# Side-chain chemistry at the interface of a minibinder and a DUF2087 protein

An exposed strand edge needs hydrogen-bond partners, while the hydrophobic faces of helices need side chains of matching shape. This site on a DUF2087 domain-containing protein from Chromobacteriaceae posed both problems at once, with polar and charged groups around its rim.

Target sequence: MSRTVYPFYSSDISSLARSLKRQWMAEAEAPGHLQILNMLARSAGFQNFQHLRAEHDRPAPAEPQTVSNDVRRLLRHFDDEGRLLRWPKKFSEQRACLWALWSGLPRGEAWDEPAVNAAIRALEAFGDHVLIRRELVEGDWIGRTGDCRRYWLIEREAPEEMAELMERVRLRRAG

Starting minibinder, 64 residues: SYFYIQAMIDLMEERGRPLWERYGRRREESARRGGESPAALRRRFERELDRVIAEVIAELERRQ

A model of the two together, with the target as the first chain:
């Protein structure tokens, strides 16, 4: 089973380093995986990792009340600039993320492979543009010639239930 | 800065293990044969830990 990936933000790296050092120095033995999780959570100001996880999953107070719970959950896969942070485990979530990515690709042009790679890299932050490109091609979000020399956007009507996710991700990109 | 919790955990485990093993061996040797005091060994461990933490943070920043 793939591990759940949680983004970790720090506005003060020096403070983070001091907190980690203090906690590590307090251990009598090499800390195990769970202990390190809890140290990181405490360095970010949480009681422990379970507290950090619960706060991470909680809706932000500033989020619009009209955003569905499903859309809010999916938005956790994107950063504040609308870039995809991870490849979700569930197929339904993968497909939703692909709609959001597709909505961010340039319209009205064809690309060579370096250009489509650059366009995809602008939309993701987890470092696997090849996986994304393959999924976009295989699912008919983008087309490609057999020799992989030309790529293009396939115009599609997104399902109505994707509209809010796509708009919220677009707004983060514009931000 | 922004980075994944899992990547940080993996790097701390990977780079911290040799540090703990060396500290443990130095403590056993000192207890058996003398040499550096417990306080001196602790300060040495602390400096090495500072380096490990700085290296892990720098690596995570490069991955962004």
């Amino acid at each position: 089973m793939s591990r759940t990936v949680y983004p970790f933000y720090s506005s003060d790296i020096s403070s983070l380093a001091r907190s980690l050092k203090r906690q590590w120095m307090a251990e009598a033995e090499a800390p195990g995986h769970l202990q390190i999780l809890n140290m990181l959570a405490r360095s970010a100001g949480f009681q422990n990792f379970q507290h950090l996880r619960a706060e991470h999953d909680r809706p932000a107070p500033a989020e619009p009340q009209t955003v569905s719970n499903d859309v809010r959950r999916l938005l956790r896969h994107f950063d504040d600039e609308g870039r995809l942070l991870r490849w979700p485990k569930k197929f339904s979530e993968q497909r939703a993320c692909l709609w959001a990515l597709w909505s961010g690709l340039p319209r009205g042009e064809a690309w060579d492979e370096p250009a489509v790679n650059a366009a995809i890299r602008a939309l993701e932050a987890f470092g696997d543009h090849v996986l994304i490109r393959r999924e976009l091609v295989e699912g008919d979000w983008i087309g490609r010639t057999g020799d992989c020399r030309r790529y293009w956007l396939i115009e599609r009507e997104a399902p109505e239930e994707m509209a809010e996710l796509m708009e919220r991700v677009r707004l983060r990109r514009a931000g | 800065s922004y980075f994944y919790i899992q990547a940080m955990i993996d790097l701390m485990e990977e780079r911290g293990r040799p540090l703990w093993e060396r500290y443990g061996r130095r403590r056993e040797e000192s207890a058996r044969r003398g040499g550096e005091s417990p306080a001196a060994l602790r300060r040495r461990f602390e400096r090495e830990l500072d380096r490990v933490i700085a290296e892990v943070i720098a690596e995570l920043e490069r991955r962004q």

The binder paired a short strand with target Y6, F8 and S10. Its first helix lay against target W24, H33, I36, L37 and L40, and its second followed the target helix from I13 to M25. All structures and binding effects here are computed estimates that only experiments could confirm.

Each design was made from, and compared with, the parent sequence, meaning the best one up to that point. All mutations were in the binder, and target residues are always labelled as such.

## E13->V

The prediction was that E13->V might leave the binder about as potent as the parent sequence. On the first helix, E13 had hydrogen-bonded to the side chain and backbone of target H33 and rested against target I36. Valine cannot form those bonds and only grazed I36, which suggested that they brought little net benefit.

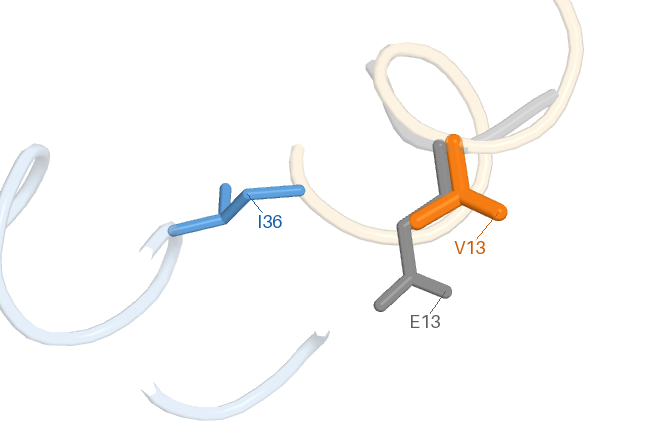
E13->V beside target I36, with the old binder overlaid on the new pose, the old side chain in gray, the new in orange and target residues in blue. Only one of the repeated predictions is pictured each time, with dashes for its possible hydrogen bonds; a bond that most other predictions lack is treated as absent in the text.

## E13->D

As a result of E13->D, predicted affinity decreased. Aspartate keeps the charge of glutamate but is one carbon shorter. The variant could not be placed reliably, so its contacts were unknown. Since valine had been tolerated, lost hydrogen bonds to target H33 would not alone explain the drop; a charge held close to the backbone, or aspartate's poor helix propensity, may have mattered.

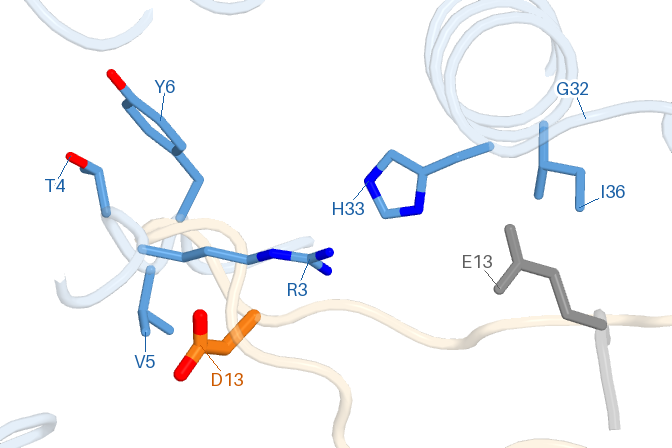
E13->D overlaid on the parent pose, near target G32, H33 and I36.

## E13->D and D50->G

Binding was examined for E13->D together with D50->G, and the computed result was a loss relative to the parent sequence. Glycine removed the second-helix carboxylate that had formed a salt bridge with target K21. No dependable pose emerged, and because E13->D was unfavorable alone, the cost of D50->G remained unclear.

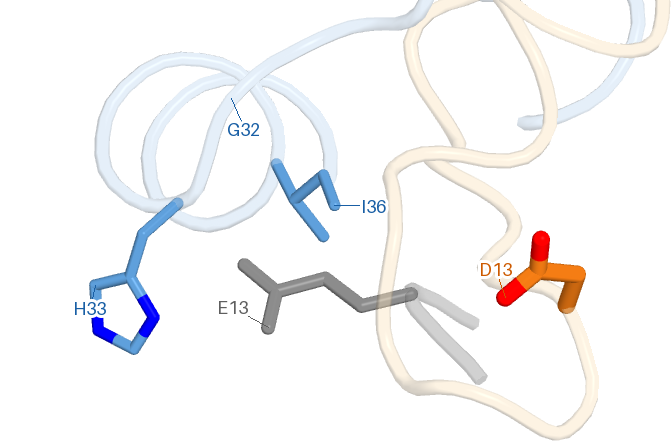
E13->D in the double mutant, overlaid on the parent pose beside target G32, H33 and I36.

## I5->Y

When I5->Y was introduced, the modelled complex was about as tight as before. At the start of the first helix, I5 had nestled against target L37, L40 and F49. Tyrosine kept these contacts and the backbone bond to target Y6, added packing with target Y6, F8, A41 and L52, and hydrogen-bonded to the target backbone at L37 and A41. The cost of burying a larger, more polar group may have offset the additions.

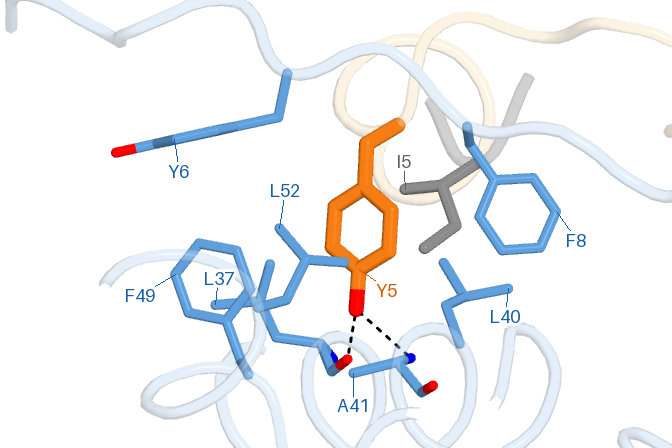
I5->Y among target Y6, F8, L37, L40, A41, F49 and L52.

## Y2->M and Q6->Y

The pair Y2->M and Q6->Y was flagged as probably indistinguishable from the parent sequence in predicted binding. On the strand, methionine kept the contact with target P7 but lost target Y9. On the first helix, tyrosine reached beyond glutamine's partner, target R3, to target T4, Y6 and L37, while binder E13 lost its bond to the target H33 backbone. These effects may have cancelled, or each may have been small.

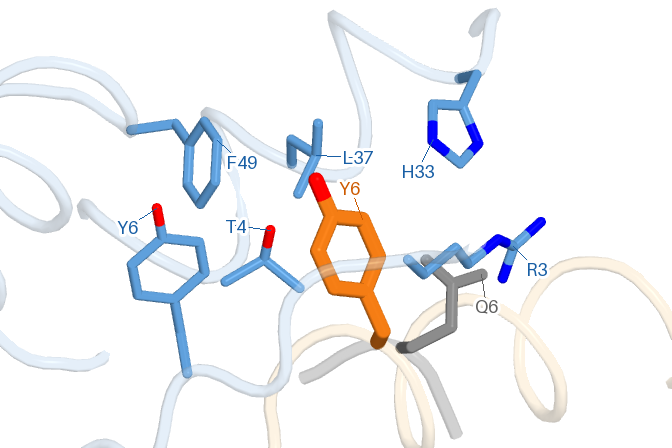
Q6->Y with target R3, T4, Y6 and L37.

## E46->W

Modelling suggested that E46->W might render the binder less potent than the parent sequence. From the second helix, E46 had touched target K21 and M25 and paired with the lysine's charge. Tryptophan offers a bulky, neutral ring instead. Either size or lost charge could have been responsible, but there was no trustworthy pose to distinguish them.

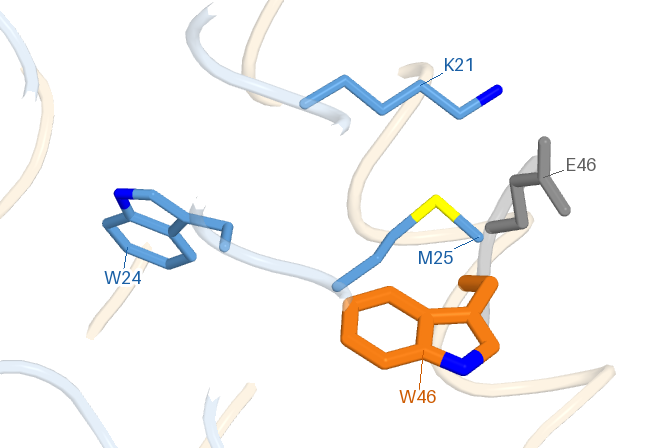
E46->W near target K21, W24 and M25.

## Y2->H

With Y2->H, predicted affinity held. The tyrosine had lain across target P7 and Y9, and histidine supplied a smaller, more polar ring. Its placement was uncertain, however, so this was only tentative evidence of a permissive strand position.

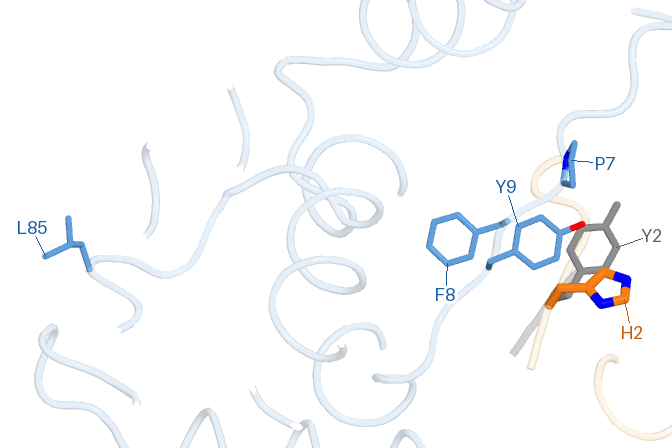
Y2->H near target P7, F8 and Y9.

## Y4->P and E13->Q

For the design combining Y4->P and E13->Q, computed binding showed a gain over the parent sequence. Y4, at the end of the strand, had leaned on target V5, whereas proline only brushed target Y6. Q13 retained target I36 but gave up the bonds to target H33. Elsewhere, binder M8 gained target F8 and binder M12 gained target I36 and L40, while binder F3 lost target F8.

Proline restricts the backbone and may have steadied the junction of strand and helix, while glutamine removed a charge beside a hydrophobic residue. Neither was tested alone here, and both were carried into the new parent sequence.

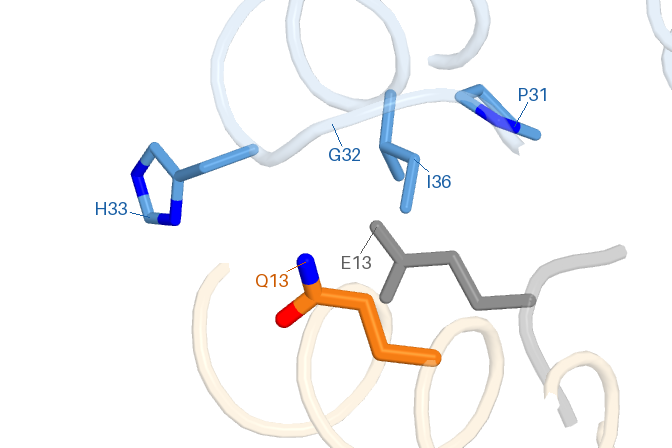
E13->Q with target P31, G32, H33 and I36.

## W20->T

When W20->T was introduced, the complex was predicted to be tighter. This first-helix tryptophan had spread over target W24 and the target stretch from E27 to P31. Threonine touched target A30 and hydrogen-bonded to target W24. Binder R17 also reached target A30 and binder F3 regained target F8, although a few hydrophobic contacts elsewhere lapsed. A small polar group may have suited the edge of this loop better than a broad ring. T20 joined the parent sequence.

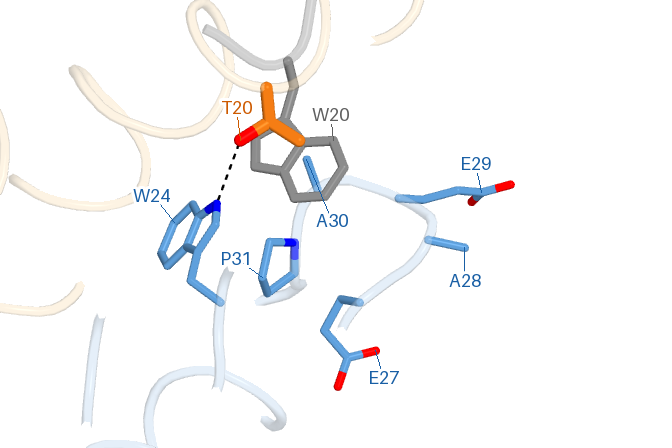
W20->T beside target W24 and E27 through P31.

## G16->D

G16->D was flagged as probably far looser than the parent sequence in the predictions. G16, on the first helix, had just skimmed target W24, and the variant yielded no reliable pose. Glycine can be useful simply by leaving room, and aspartate plausibly forced both bulk and charge toward the target's indole ring.

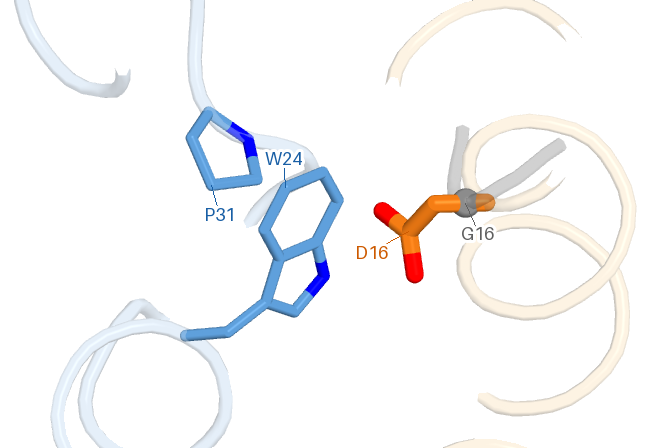
G16->D overlaid on the parent pose, near target W24 and P31.

## L49->I

The calculations indicated that L49->I might make the binder less potent. L49, on the second helix, had contacted both target K21 and W24. Isoleucine kept only W24, and a regained contact between binder I57 and target A17 did not compensate. The two isomers are similarly hydrophobic, so the likely issue was shape, as isoleucine branches closer to the backbone.

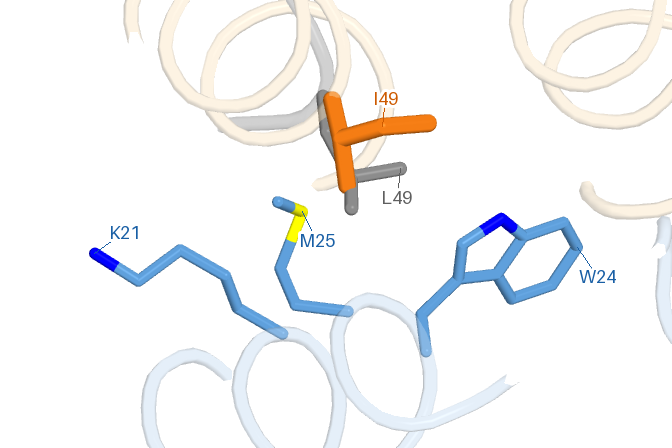
L49->I with target K21, W24 and M25.

## E46->W and L49->I

As a result of E46->W and L49->I together, predicted affinity fell sharply. Both original residues had met target K21, with E46 also touching target M25 and L49 target W24. Each mutation had been unfavorable alone, and together they probably disturbed the same patch, although the new contacts could not be assigned with confidence.

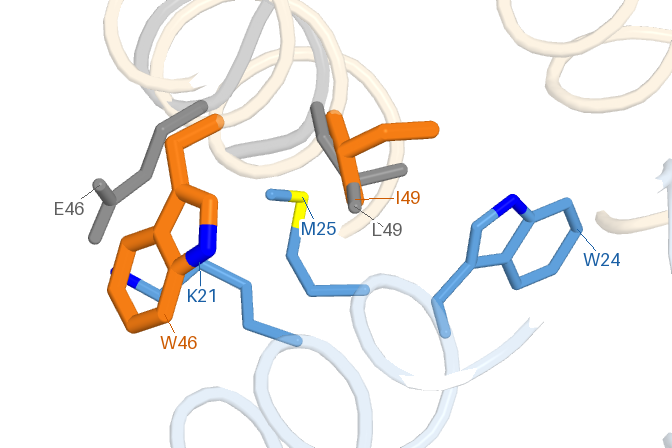
E46->W and L49->I near target K21, W24 and M25.

## Q13->T and G16->F

Binding was examined for Q13->T with G16->F, and the computed result was a large loss. Threonine scarcely reached target I36, which glutamine had contacted. Phenylalanine pressed against target W24, binder M12 and I57 picked up target L40 and A17, and binder I53 lost target L20. Given the tolerance of valine at 13 and the cost of aspartate at 16, crowding at 16 seemed the likelier cause, but this design did not isolate it.

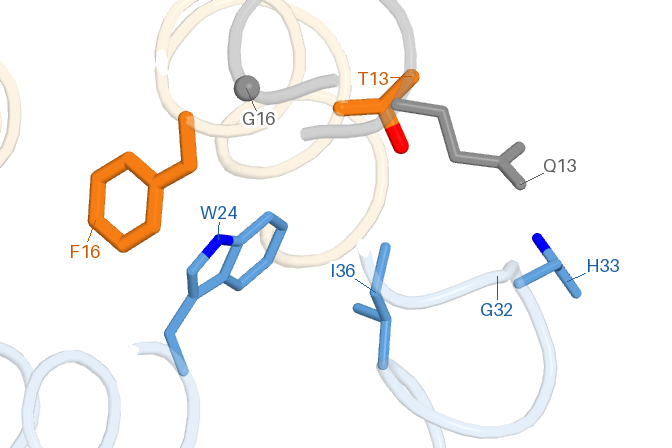
Q13->T and G16->F with target W24, G32, H33 and I36.

## L49->S

When L49->S was introduced, the modelled complex was weaker. Leucine's packing gave way to glancing contacts with target K21, W24 and M25. New contacts from binder T20 to target E29 and binder I57 to target A17 did not make up the difference. Together with the isoleucine result, this suggested a need for leucine's particular nonpolar reach.

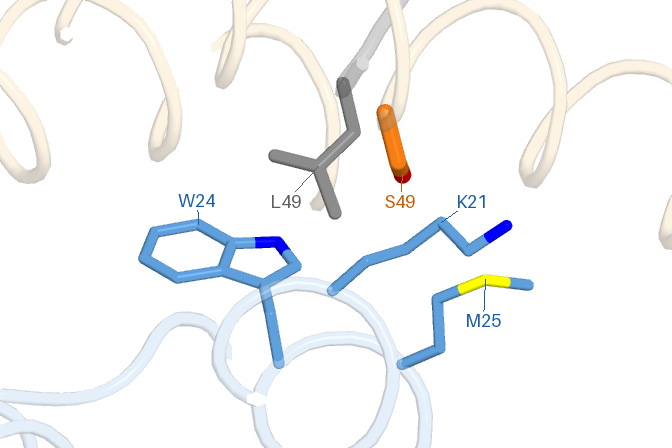
L49->S with target K21, W24 and M25.

## I9->A

I9->A was flagged as probably far tighter than the parent sequence in predicted binding. From the first helix, alanine touched the same target residues as isoleucine had: H33, I36 and L37. The differences lay elsewhere, as binder Q6 formed hydrogen bonds to the target backbone at T4 and Y6, and binder I5 reached target A41.

The smaller, helix-favoring residue may have let the first helix seat better. The gain came even though binder R42 lost its bond to the target M25 backbone and binder E46 its salt bridge with target K21. A9 was carried into the parent sequence.

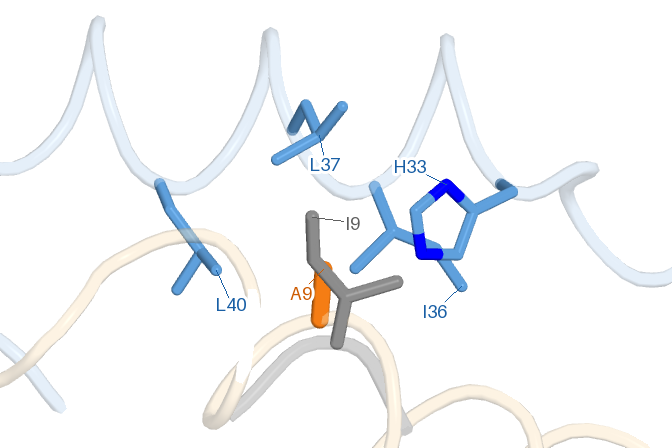
I9->A among target H33, I36, L37 and L40.

## D10->L

D10->L was predicted to leave the binder about equally potent. D10, on the first helix, had hydrogen-bonded to target H33, which leucine hardly touched. Binder Q13 took up a bond to that histidine, perhaps compensating, while losing target I36. Binder A9 also lost its contact with the histidine.

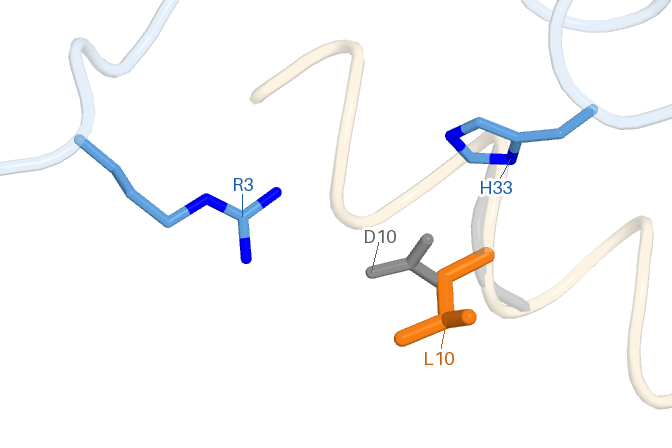
D10->L near target R3 and H33.

## D10->E

After D10->E, computed affinity held. The longer acid exchanged the hydrogen bond to target H33 for a salt bridge with target R3. Again binder Q13 bonded to the histidine and binder A9 lost touch with it. One polar arrangement appeared about as good as the other, and D10 was retained.

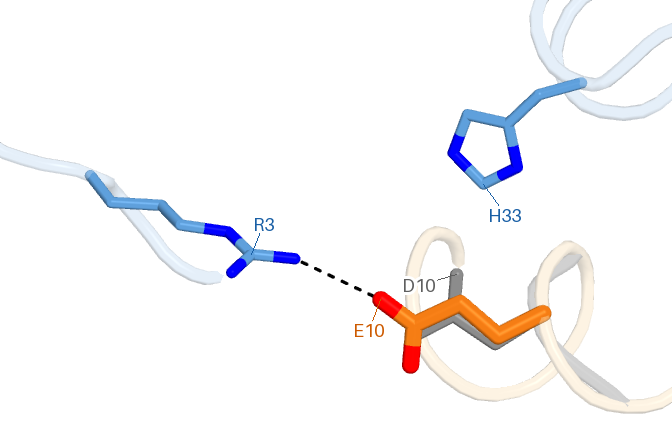
D10->E near target R3 and H33, with the old binder overlaid on the new pose.

## Q13->E

For the reversal Q13->E, the predicted result was parity with the parent sequence. Glutamate kept glutamine's contacts with target H33 and I36 and added a hydrogen bond to the histidine, which binder A9 and D10 no longer engaged. This hinted that Y4->P had contributed more to the earlier paired gain, although the surrounding sequence had since changed. Q13 stayed.

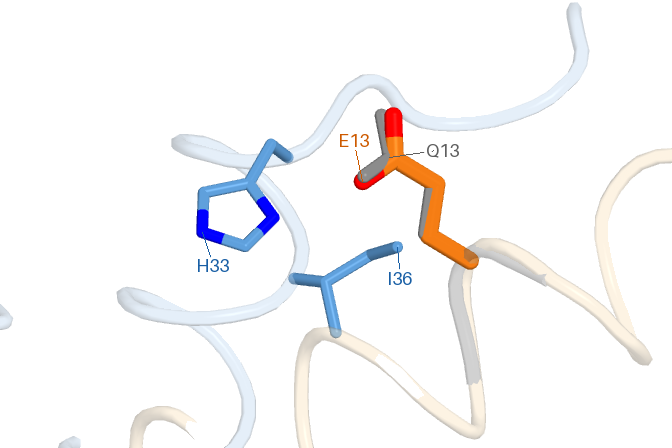
Q13->E beside target H33 and I36, with the old binder overlaid on the new pose.

## The resulting design

The best design carried Y4->P, I9->A, E13->Q and W20->T. Its predicted binding was far better than that of the start, and its interface was modelled with confidence.

Final sequence: SYFPIQAMADLMQERGRPLTERYGRRREESARRGGESPAALRRRFERELDRVIAEVIAELERRQ

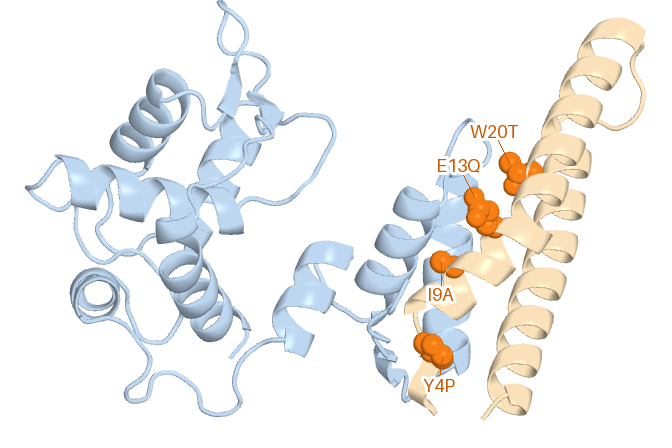
The whole final complex, with the target pale blue, the binder pale orange and side chains that differ from the start as orange spheres.

## What this target wants from a binder

The predictions favored a paired strand backed by well-fitted hydrophobic side chains. Binder S1, F3 and I5 made backbone bonds to target S10, F8 and Y6. Binder F3, I5, M8 and M12 covered a surface including target F8, L20, W24, L37 and L40. On the second helix, L49, I53 and I57 followed the target helix, and D50 paired with target K21. Of those second-helix positions, only 49 was varied alone, and it preferred leucine to isoleucine or serine.

Along the first helix, the predictions favored small residues at three places: alanine at 9, glycine at 16 and threonine at 20, the last able to hydrogen-bond to target W24. Proline at 4 was favored in combination with glutamine at 13. Positions 10 and 13, near target H33, accepted several chemistries, and no single hydrogen bond there appeared essential.

The predictions argued against aspartate at 13, charge or probably bulk at 16, and tryptophan at 46. Extra contacts from larger rings brought no expected gain, so a side chain's fit appeared to matter more than how much of the target it touched.